The target is a bacterial SCP2 domain-containing protein.

Target sequence: MFTRRYQRVIREGVLMQFFANTDELHEVMKELWARIGRDPDMSEKLLQSKLIVQFQYREPEGRVTVDCSDGKEMKVLTGKQSLKPVVEMSMKADVAHEFWLGKVNVPFAIVSGKIMARGPVAKALQLLPVIKPAFDIYPNVISQHKKVMA

Starting minibinder sequence: NEDLEELREEVLELFEEMSPEEIRELLEELGVESDPEFVDALDRGDQRRAARRFRELARRVLRRVRQ

Backbone model:
Amino acid sequence: MFTRRYQRVIREGVLMQFFANTDELHEVMKELWARIGRDPDMSEKLLQSKLIVQFQYREPEGRVTVDCSDGKEMKVLTGKQSLKPVVEMSMKADVAHEFWLGKVNVPFAIVSGKIMARGPVAKALQLLPVIKPAFDIYPNVISQHKKVMA
Amino acid sequence: NEDLEELREEVLELFEEMSPEEIRELLEELGVESDPEFVDALDRGDQRRAARRFRELARRVLRRVRQ
Repeated sequence: MFTRRYQRVIREGVLMQFFANTDELHEVMKELWARIGRDPDMSEKLLQSKLIVQFQYREPEGRVTVDCSDGKEMKVLTGKQSLKPVVEMSMKADVAHEFWLGKVNVPFAIVSGKIMARGPVAKALQLLPVIKPAFDIYPNVISQHKKVMA
Repeated sequence: NEDLEELREEVLELFEEMSPEEIRELLEELGVESDPEFVDALDRGDQRRAARRFRELARRVLRRVRQ
């Protein structure tokens, strides 16, 4: 049995993960995408894409599906889904965390192997400028989440 | 036959000592996301060609900045 202090040292050391578990990861990402969906400047262009984009996470394992396929409502689904994504993005959860902090160039992450992307990736990449305002939202989401957990 | 792992290592080394934010801003100015050859390679799943094109574009930008 590992003590809580030992696990904190591992998390703050070489093997640190920002998200402790799948539930935390999903709660944060679902709230983030909900805020994106309520922002008309971001959501209108995302809805116009009609893409279904699925983010497949590791460490911890997670899955977030953003469904814009009807062009009217952005639906955010967590966990296993039967819905077939058009674009798939696979990465460690810490890479996603760094991305929403504005620290990741997606083409660089793809070519360096930190992100695996499948499907019409070019269409997804053209939406990156649209979601930049979310980089200012994400710190508030994780801060509010950590206050609730404390 | 330059393998993908070697290309990835070279790409990582190009930006050694730079913060992720600095890398993002530099490459956005270059417009890597809209480069036709890079985009075509990504859409075809051609990881080697995408990495080679990325390396070429990154070297141009870094040579300009590091003069």

All structures and binding outcomes described here come from computation, and none has been measured.

Trial 1 combines R8E and R24E. Binder R8, in helix 1, hydrogen-bonds to the backbone of target V111 and lies against S112 and G113, while R24, in helix 2, has no lasting contact. With both applied, predicted binding is sharply reduced, and the starting design remains the baseline. No reliable pose emerges. Glutamate cannot donate a hydrogen bond to a backbone carbonyl as arginine can, but either charge reversal could be responsible.

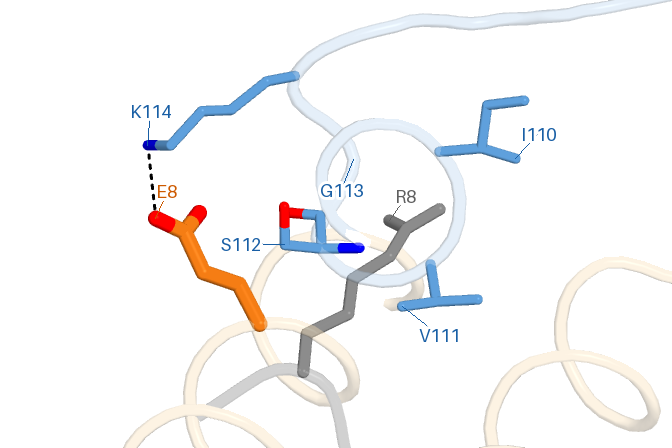
R8E beside target I110 through K114, with the old side chain gray, the new one orange and target residues blue. Each close-up shows one of several predicted models, with close polar atoms joined by dashes; only those that persist from model to model count as bonds in the text.

Trial 2 makes L12E and M18F. Binder L12, in helix 1, rests on target F108 and S112, and the loop residue M18 has no regular partner. Carrying these replacements, the modelled complex appears more stable and becomes the baseline. E12 keeps only the S112 contact, and F18 stays off the target. Glutamate may suit this polar edge near target K114, although its share of the gain is unknown.

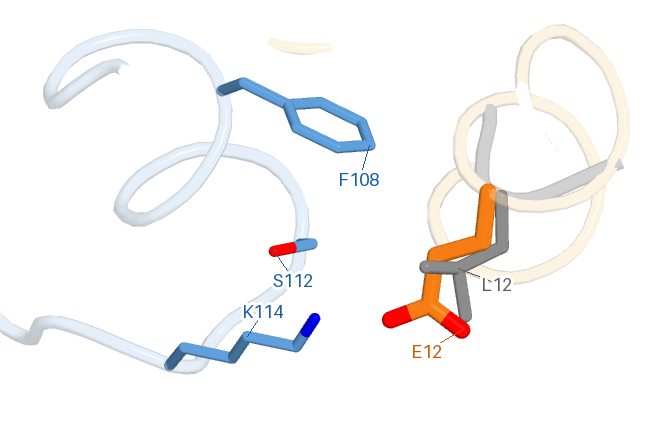
L12E near target F108, S112 and K114, with the old binder laid onto the new pose.

Trial 3 makes R24Q and R44S. In the current baseline, binder R24 hydrogen-bonds to the backbone of target G102, while R44, in helix 3, makes no consistent contact. The model estimates that the pair boosts binding, so both are carried forward. Q24 only grazes G102, S44 has no partner, and binder R8 loses its bond to V111. These contacts do not explain the gain, though shedding positive charge may help against a lysine-bearing surface.

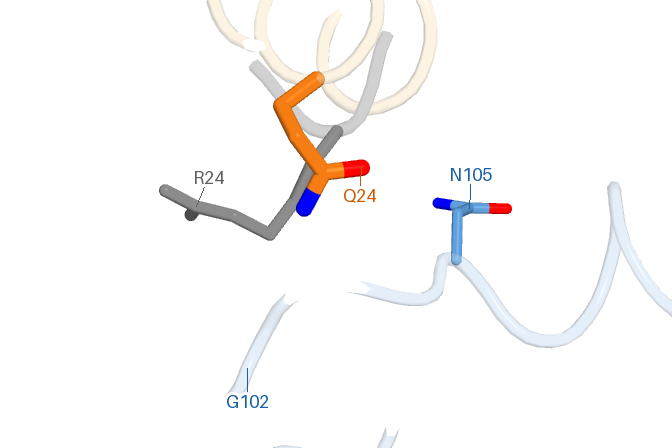
R24Q with target G102 and N105.

Trial 4 pairs Q24R with L27T, both in helix 2. Binder Q24 lightly brushes target G102, and L27 lies against N105 and F108. When they are introduced, predicted binding is weakened, and the baseline stands. R24 regains the G102 bond but sits near the like charge of target K132. T27 hydrogen-bonds to N105 and gives up F108, which binder I23 now touches. Repulsion and poorer hydrophobic cover may outweigh the added hydrogen bonds.

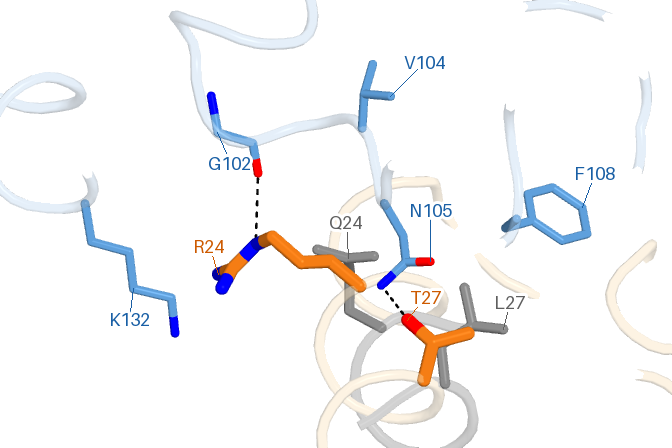
L27T and Q24R among target G102, V104, N105, F108 and K132.

Trial 5 makes E13Y and F54I. Binder E13, in helix 1, forms a salt bridge with target R4, and F54, in helix 4, covers P107, F108 and V111. As a result of these replacements, much predicted affinity is lost, and neither is kept. Y13 leaves the target, and I54 retains P107 and V111 but misses F108. Despite gains elsewhere, including the restored bond from binder R8 to V111, losing the salt bridge, the aromatic contact or both probably costs more.

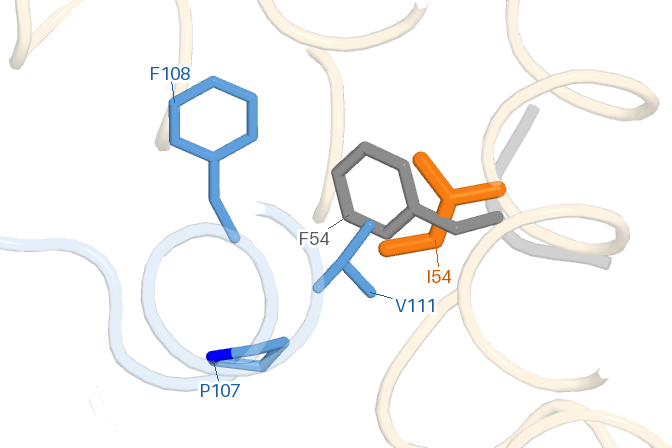
F54I against target P107, F108 and V111.

Trial 6 combines E12Y and A51I. Binder E12 touches target S112 and, in this prediction, forms a salt bridge with K114. A51, in helix 4, just reaches V111. With both applied, binding is presumably reduced, so the baseline is unchanged. Y12 contacts F108 and hydrogen-bonds to S112, I51 settles against V111, and binder R8 bonds to V111 again. The lost charge pair may matter more than these additions, or isoleucine may crowd its site.

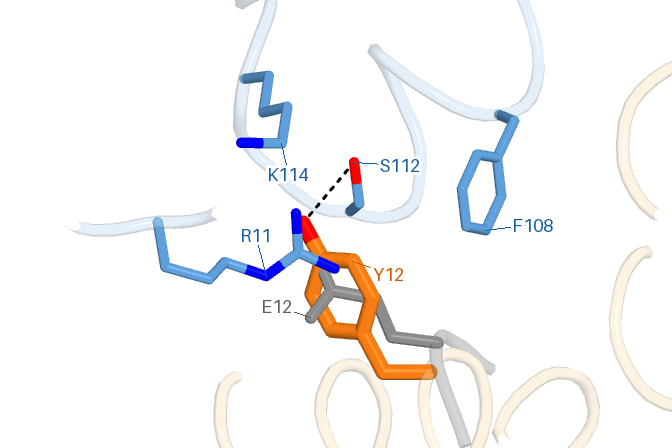
E12Y with target R11, F108, S112 and K114.

Trial 7 makes L42F alone. Binder L42, in helix 3, lies at the edge of contact with target I110, V121 and L125. Carrying L42F, the modelled complex appears far less stable, and leucine stays. F42 presses on I110, while binder V11, I23 and Q24 pick up contacts with target V111, F108 and N105, respectively. The rigid ring probably fits this hydrophobic space poorly and forces its neighbors to adjust.

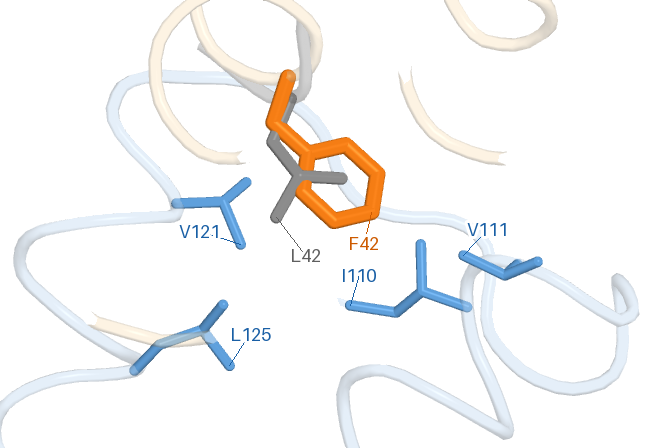
L42F among target I110, V111, V121 and L125.

Trial 8 makes E9D and F38D. Binder E9, in helix 1, has no persistent contact, whereas F38, in helix 3, sits on target P107 and V111. The model estimates that the pair greatly diminishes binding, and it is dropped. The binder can no longer be placed with confidence. F38D is the likelier cause, since it swaps a large hydrophobic ring for a charge that is costly to bury, but it is not tested alone.

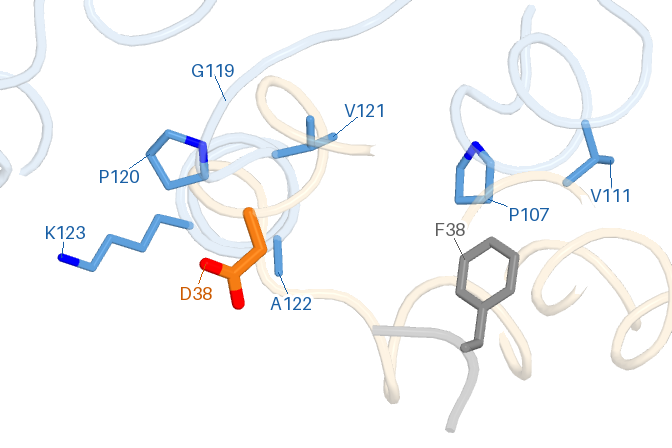
F38D near target P107, V111 and G119 through K123, with the variant laid onto the earlier design's pose.

Trial 9 makes L42K and D43G in helix 3. Binder L42 skims target I110, V121 and L125, while D43 touches P120 and hydrogen-bonds to the backbone of V121 and A122. When these are introduced, predicted binding is severely weakened, and the baseline holds. No dependable pose is found. Aspartate is well suited to accepting bonds from exposed backbone amides at the start of a target helix. Glycine removes that grip and lysine brings charge among hydrophobic residues, so either could do the damage.

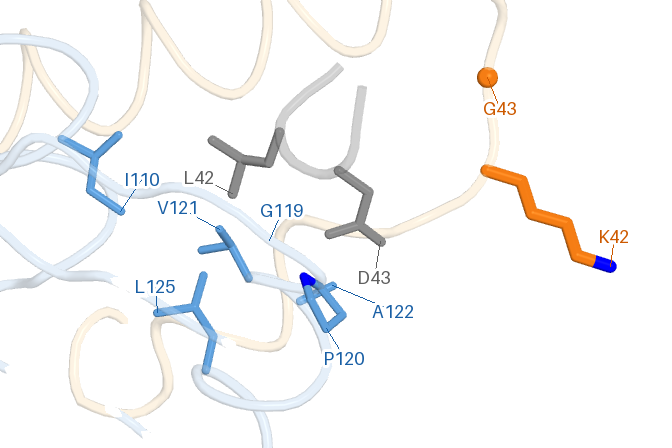
D43G and L42K near target I110, G119 through A122 and L125, with the variant laid onto the earlier design's pose.

Trial 10 makes E16P. Binder E16, in the loop after helix 1, forms a salt bridge with target R4. As a result of E16P, predicted affinity falls steeply, and glutamate is retained. P16 has no stable contact and the pose moves. Binder Q47 gains a bond to the backbone of target I110, but binder R8, E12 and F15 lose G113, S112 and F108, respectively. Proline removes the charge and restricts the backbone, which together may dislodge helix 1.

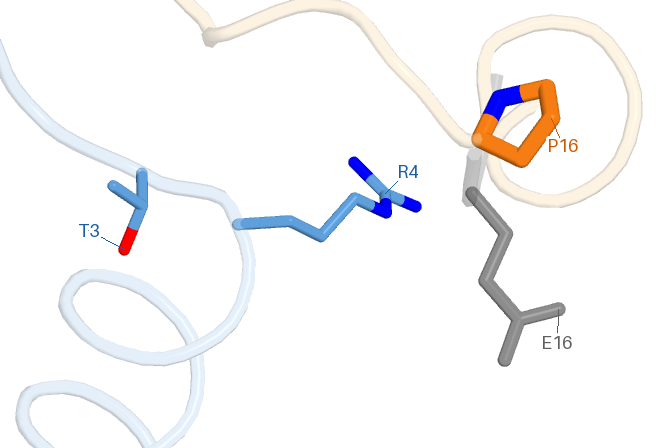
E16P beside target T3 and R4.

Trial 11 combines F18T and A50E. Binder F18 has no regular target contact, and A50, in helix 4, is marginally in touch with target V111. With both applied, binding is presumably much reduced, and neither is adopted. The model gives no trustworthy pose. A carboxylate beside V111 may be hard to accommodate, or F18 may support the binder's own fold.

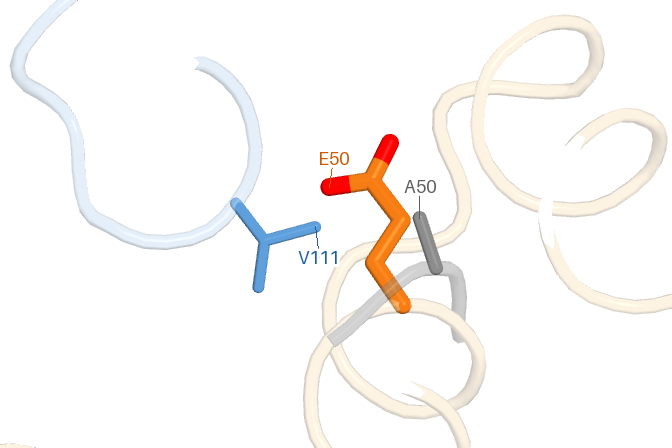
A50E next to target V111.

Trial 12 makes V11M and Q24Y. Binder V11, in helix 1, rests against target F108, and Q24 grazes G102. Carrying the pair, the modelled complex appears far less stable than the baseline, which stays. M11 still meets F108, and Y24 spreads over G102, K103 and V104. The binder shifts, with L7 reaching target F108, R8 leaving S112 and G113, and E12 leaving S112. One or both larger side chains may push helix 1 out of position.

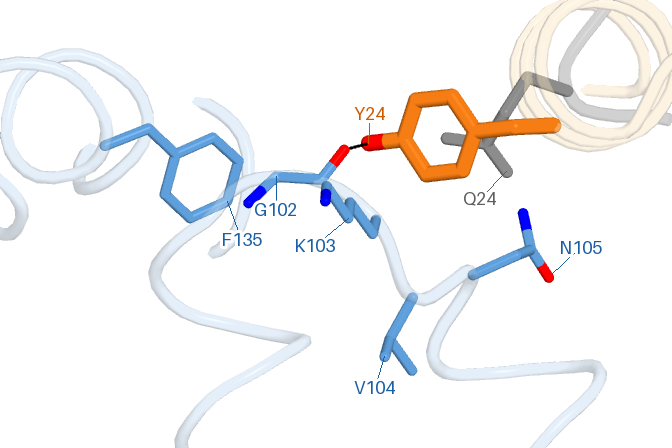
Q24Y with target G102 through N105 and F135.

Trial 13 makes L27Q and Q47R. Binder L27 contacts target N105 and F108, and Q47, in helix 4, leans on M116. The model estimates that binding is greatly diminished, so both are discarded. Q27 hydrogen-bonds to N105 and touches P107 but loses F108, while R47 trades M116 for a bond to the A117 backbone. The pose shifts, and binder E12 leaves S112. As with threonine, a polar residue at 27 seems a poor exchange for hydrophobic contact, though R47 may also contribute.

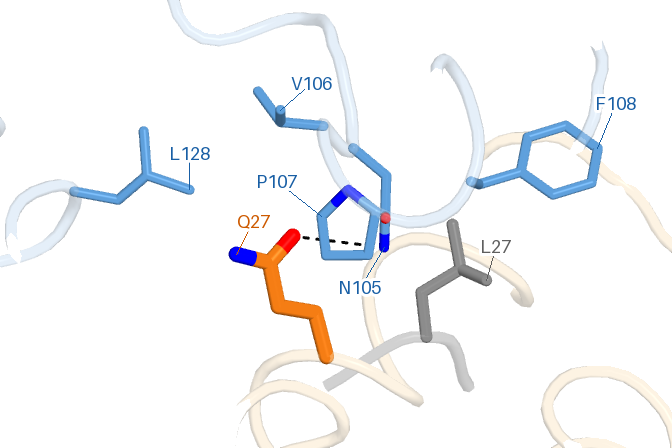
L27Q among target N105 through F108 and L128.

Trial 14 makes L57I, at a position in binder helix 4 with no sustained target contact. When L57I is introduced, predicted binding is improved, and this design becomes the baseline. I57 does not engage the target either, so contacts offer no explanation. The different branching may alter packing within the binder and help position its binding face.

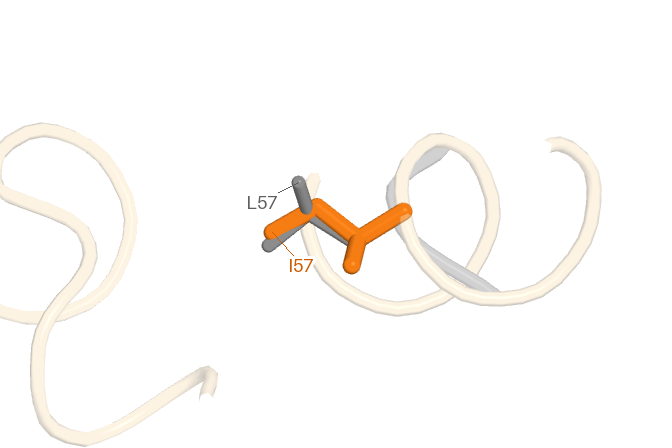
L57I, with no target residue close enough to be drawn.

Trial 15 pairs Q47F with F54Y. Binder Q47 touches target M116, and F54 lies on F108 and V111. As a result of the pair, predicted affinity is lost, and the baseline remains. F47 keeps M116, Y54 adds P107 to the old contacts, and binder R8 and V11 gain contacts with V111. These changes do not account for the decline, though the tyrosine hydroxyl may be unwelcome on this nonpolar patch.

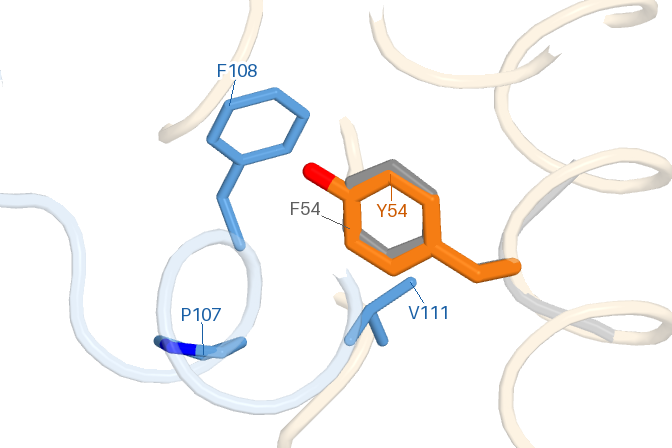
F54Y against target P107, F108 and V111, with the old binder laid onto the new pose.

Trial 16 combines E12P with F54Y. Binder E12 touches target S112, and F54 covers F108 and V111. With both applied, predicted binding is drastically reduced, and neither is carried forward. No convincing pose results. Proline probably disrupts helix 1 as well as removing its charge at 12, which could explain a larger loss than in the previous trial with Y54.

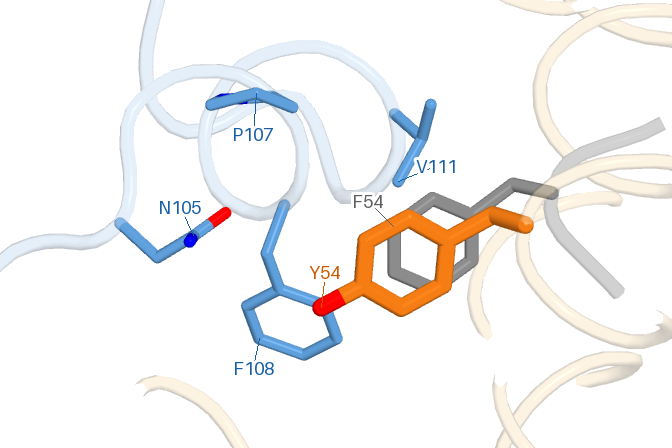
F54Y near target N105, P107, F108 and V111.

Trial 17 makes R8Q and L27M. Binder R8 lies along target S112 and G113, and L27 against N105 and F108. Carrying both, the modelled complex appears about as stable as the baseline, which is kept. Q8 and M27 preserve those contacts, although binder E12 loses S112. This suggests that position 8 can do without a positive charge, and that methionine supplies the hydrophobic reach that threonine and glutamine lack at 27.

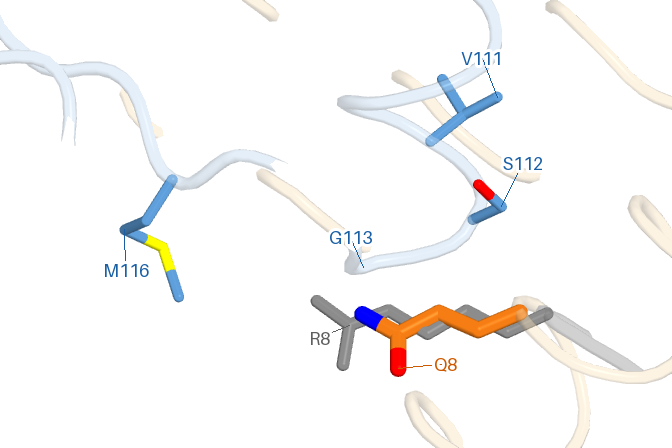
R8Q with target V111, S112, G113 and M116.

Trial 18 makes E12Q and L42I. Binder E12 contacts target S112, and L42 now rests on V121. The model estimates that the pair strongly diminishes binding, so the baseline stays. The pose moves, with Q12 only skirting F108 and S112 and I42 still on V121. Both replacements look conservative, yet losing the negative charge near target K114, changing the branching at 42, or both may be enough to unsettle the fit.

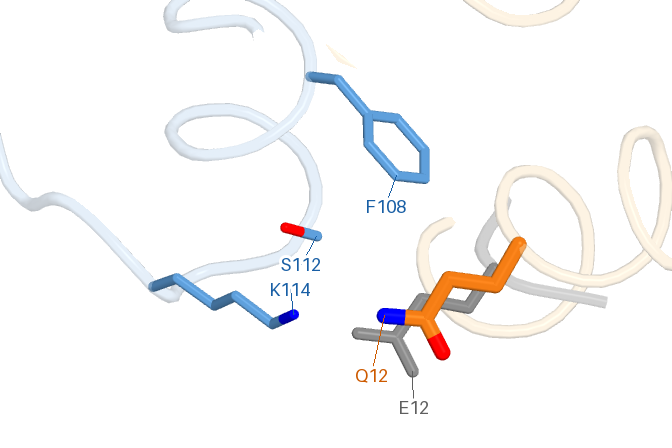
E12Q beside target F108, S112 and K114.

The best design overall comes from trial 14 and carries L12E, M18F, R24Q, R44S and L57I. It is predicted to bind far better than the starting design, with a confidently modelled interface.

Final sequence: NEDLEELREEVEELFEEFSPEEIQELLEELGVESDPEFVDALDSGDQRRAARRFREIARRVLRRVRQ

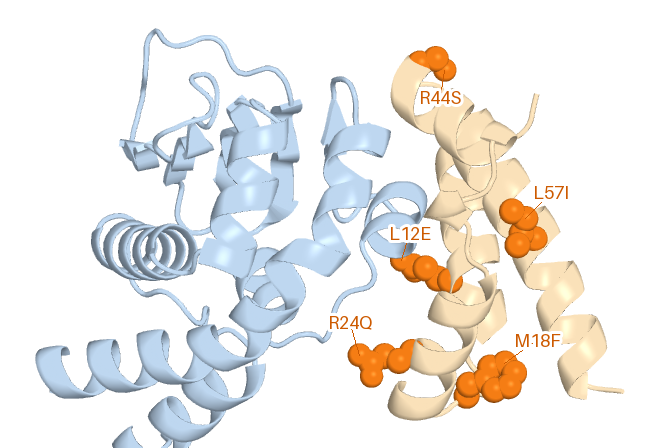
The final complex, with the target pale blue, the binder pale orange and side chains that differ from the start as orange spheres.

The predictions favor a hydrophobic face over target P107, F108 and V111. Binder V11, F15, L27 and F54 gather around F108, V32 and E33 meet P107, and F38 spans P107 and V111. Phenylalanine is preferred at 38 and 54, and leucine or methionine at 27, although this evidence comes from paired replacements. Beside that patch, the favored design sets leucine at 42 against target V121, valine at 39 against A122, and aspartate at 43 on the backbone of both.

Around the rim, the predictions favor polar side chains: arginine or glutamine at 8, glutamate at 12 near target S112 and K114, and glutamates at 13 and 16, which can pair with target R4. Glutamine is favored at 24, where it hydrogen-bonds to the G102 backbone in the final model, and at 47 against M116. Away from the target, isoleucine at 57 improves predicted binding by itself.

The predictions argue against charged or polar residues on the hydrophobic face, extra bulk at 42 and probably at 24, 50 and 51, and proline in or just after helix 1. Added contacts are a poor guide on this target, since several variants gain them while predicted binding falls.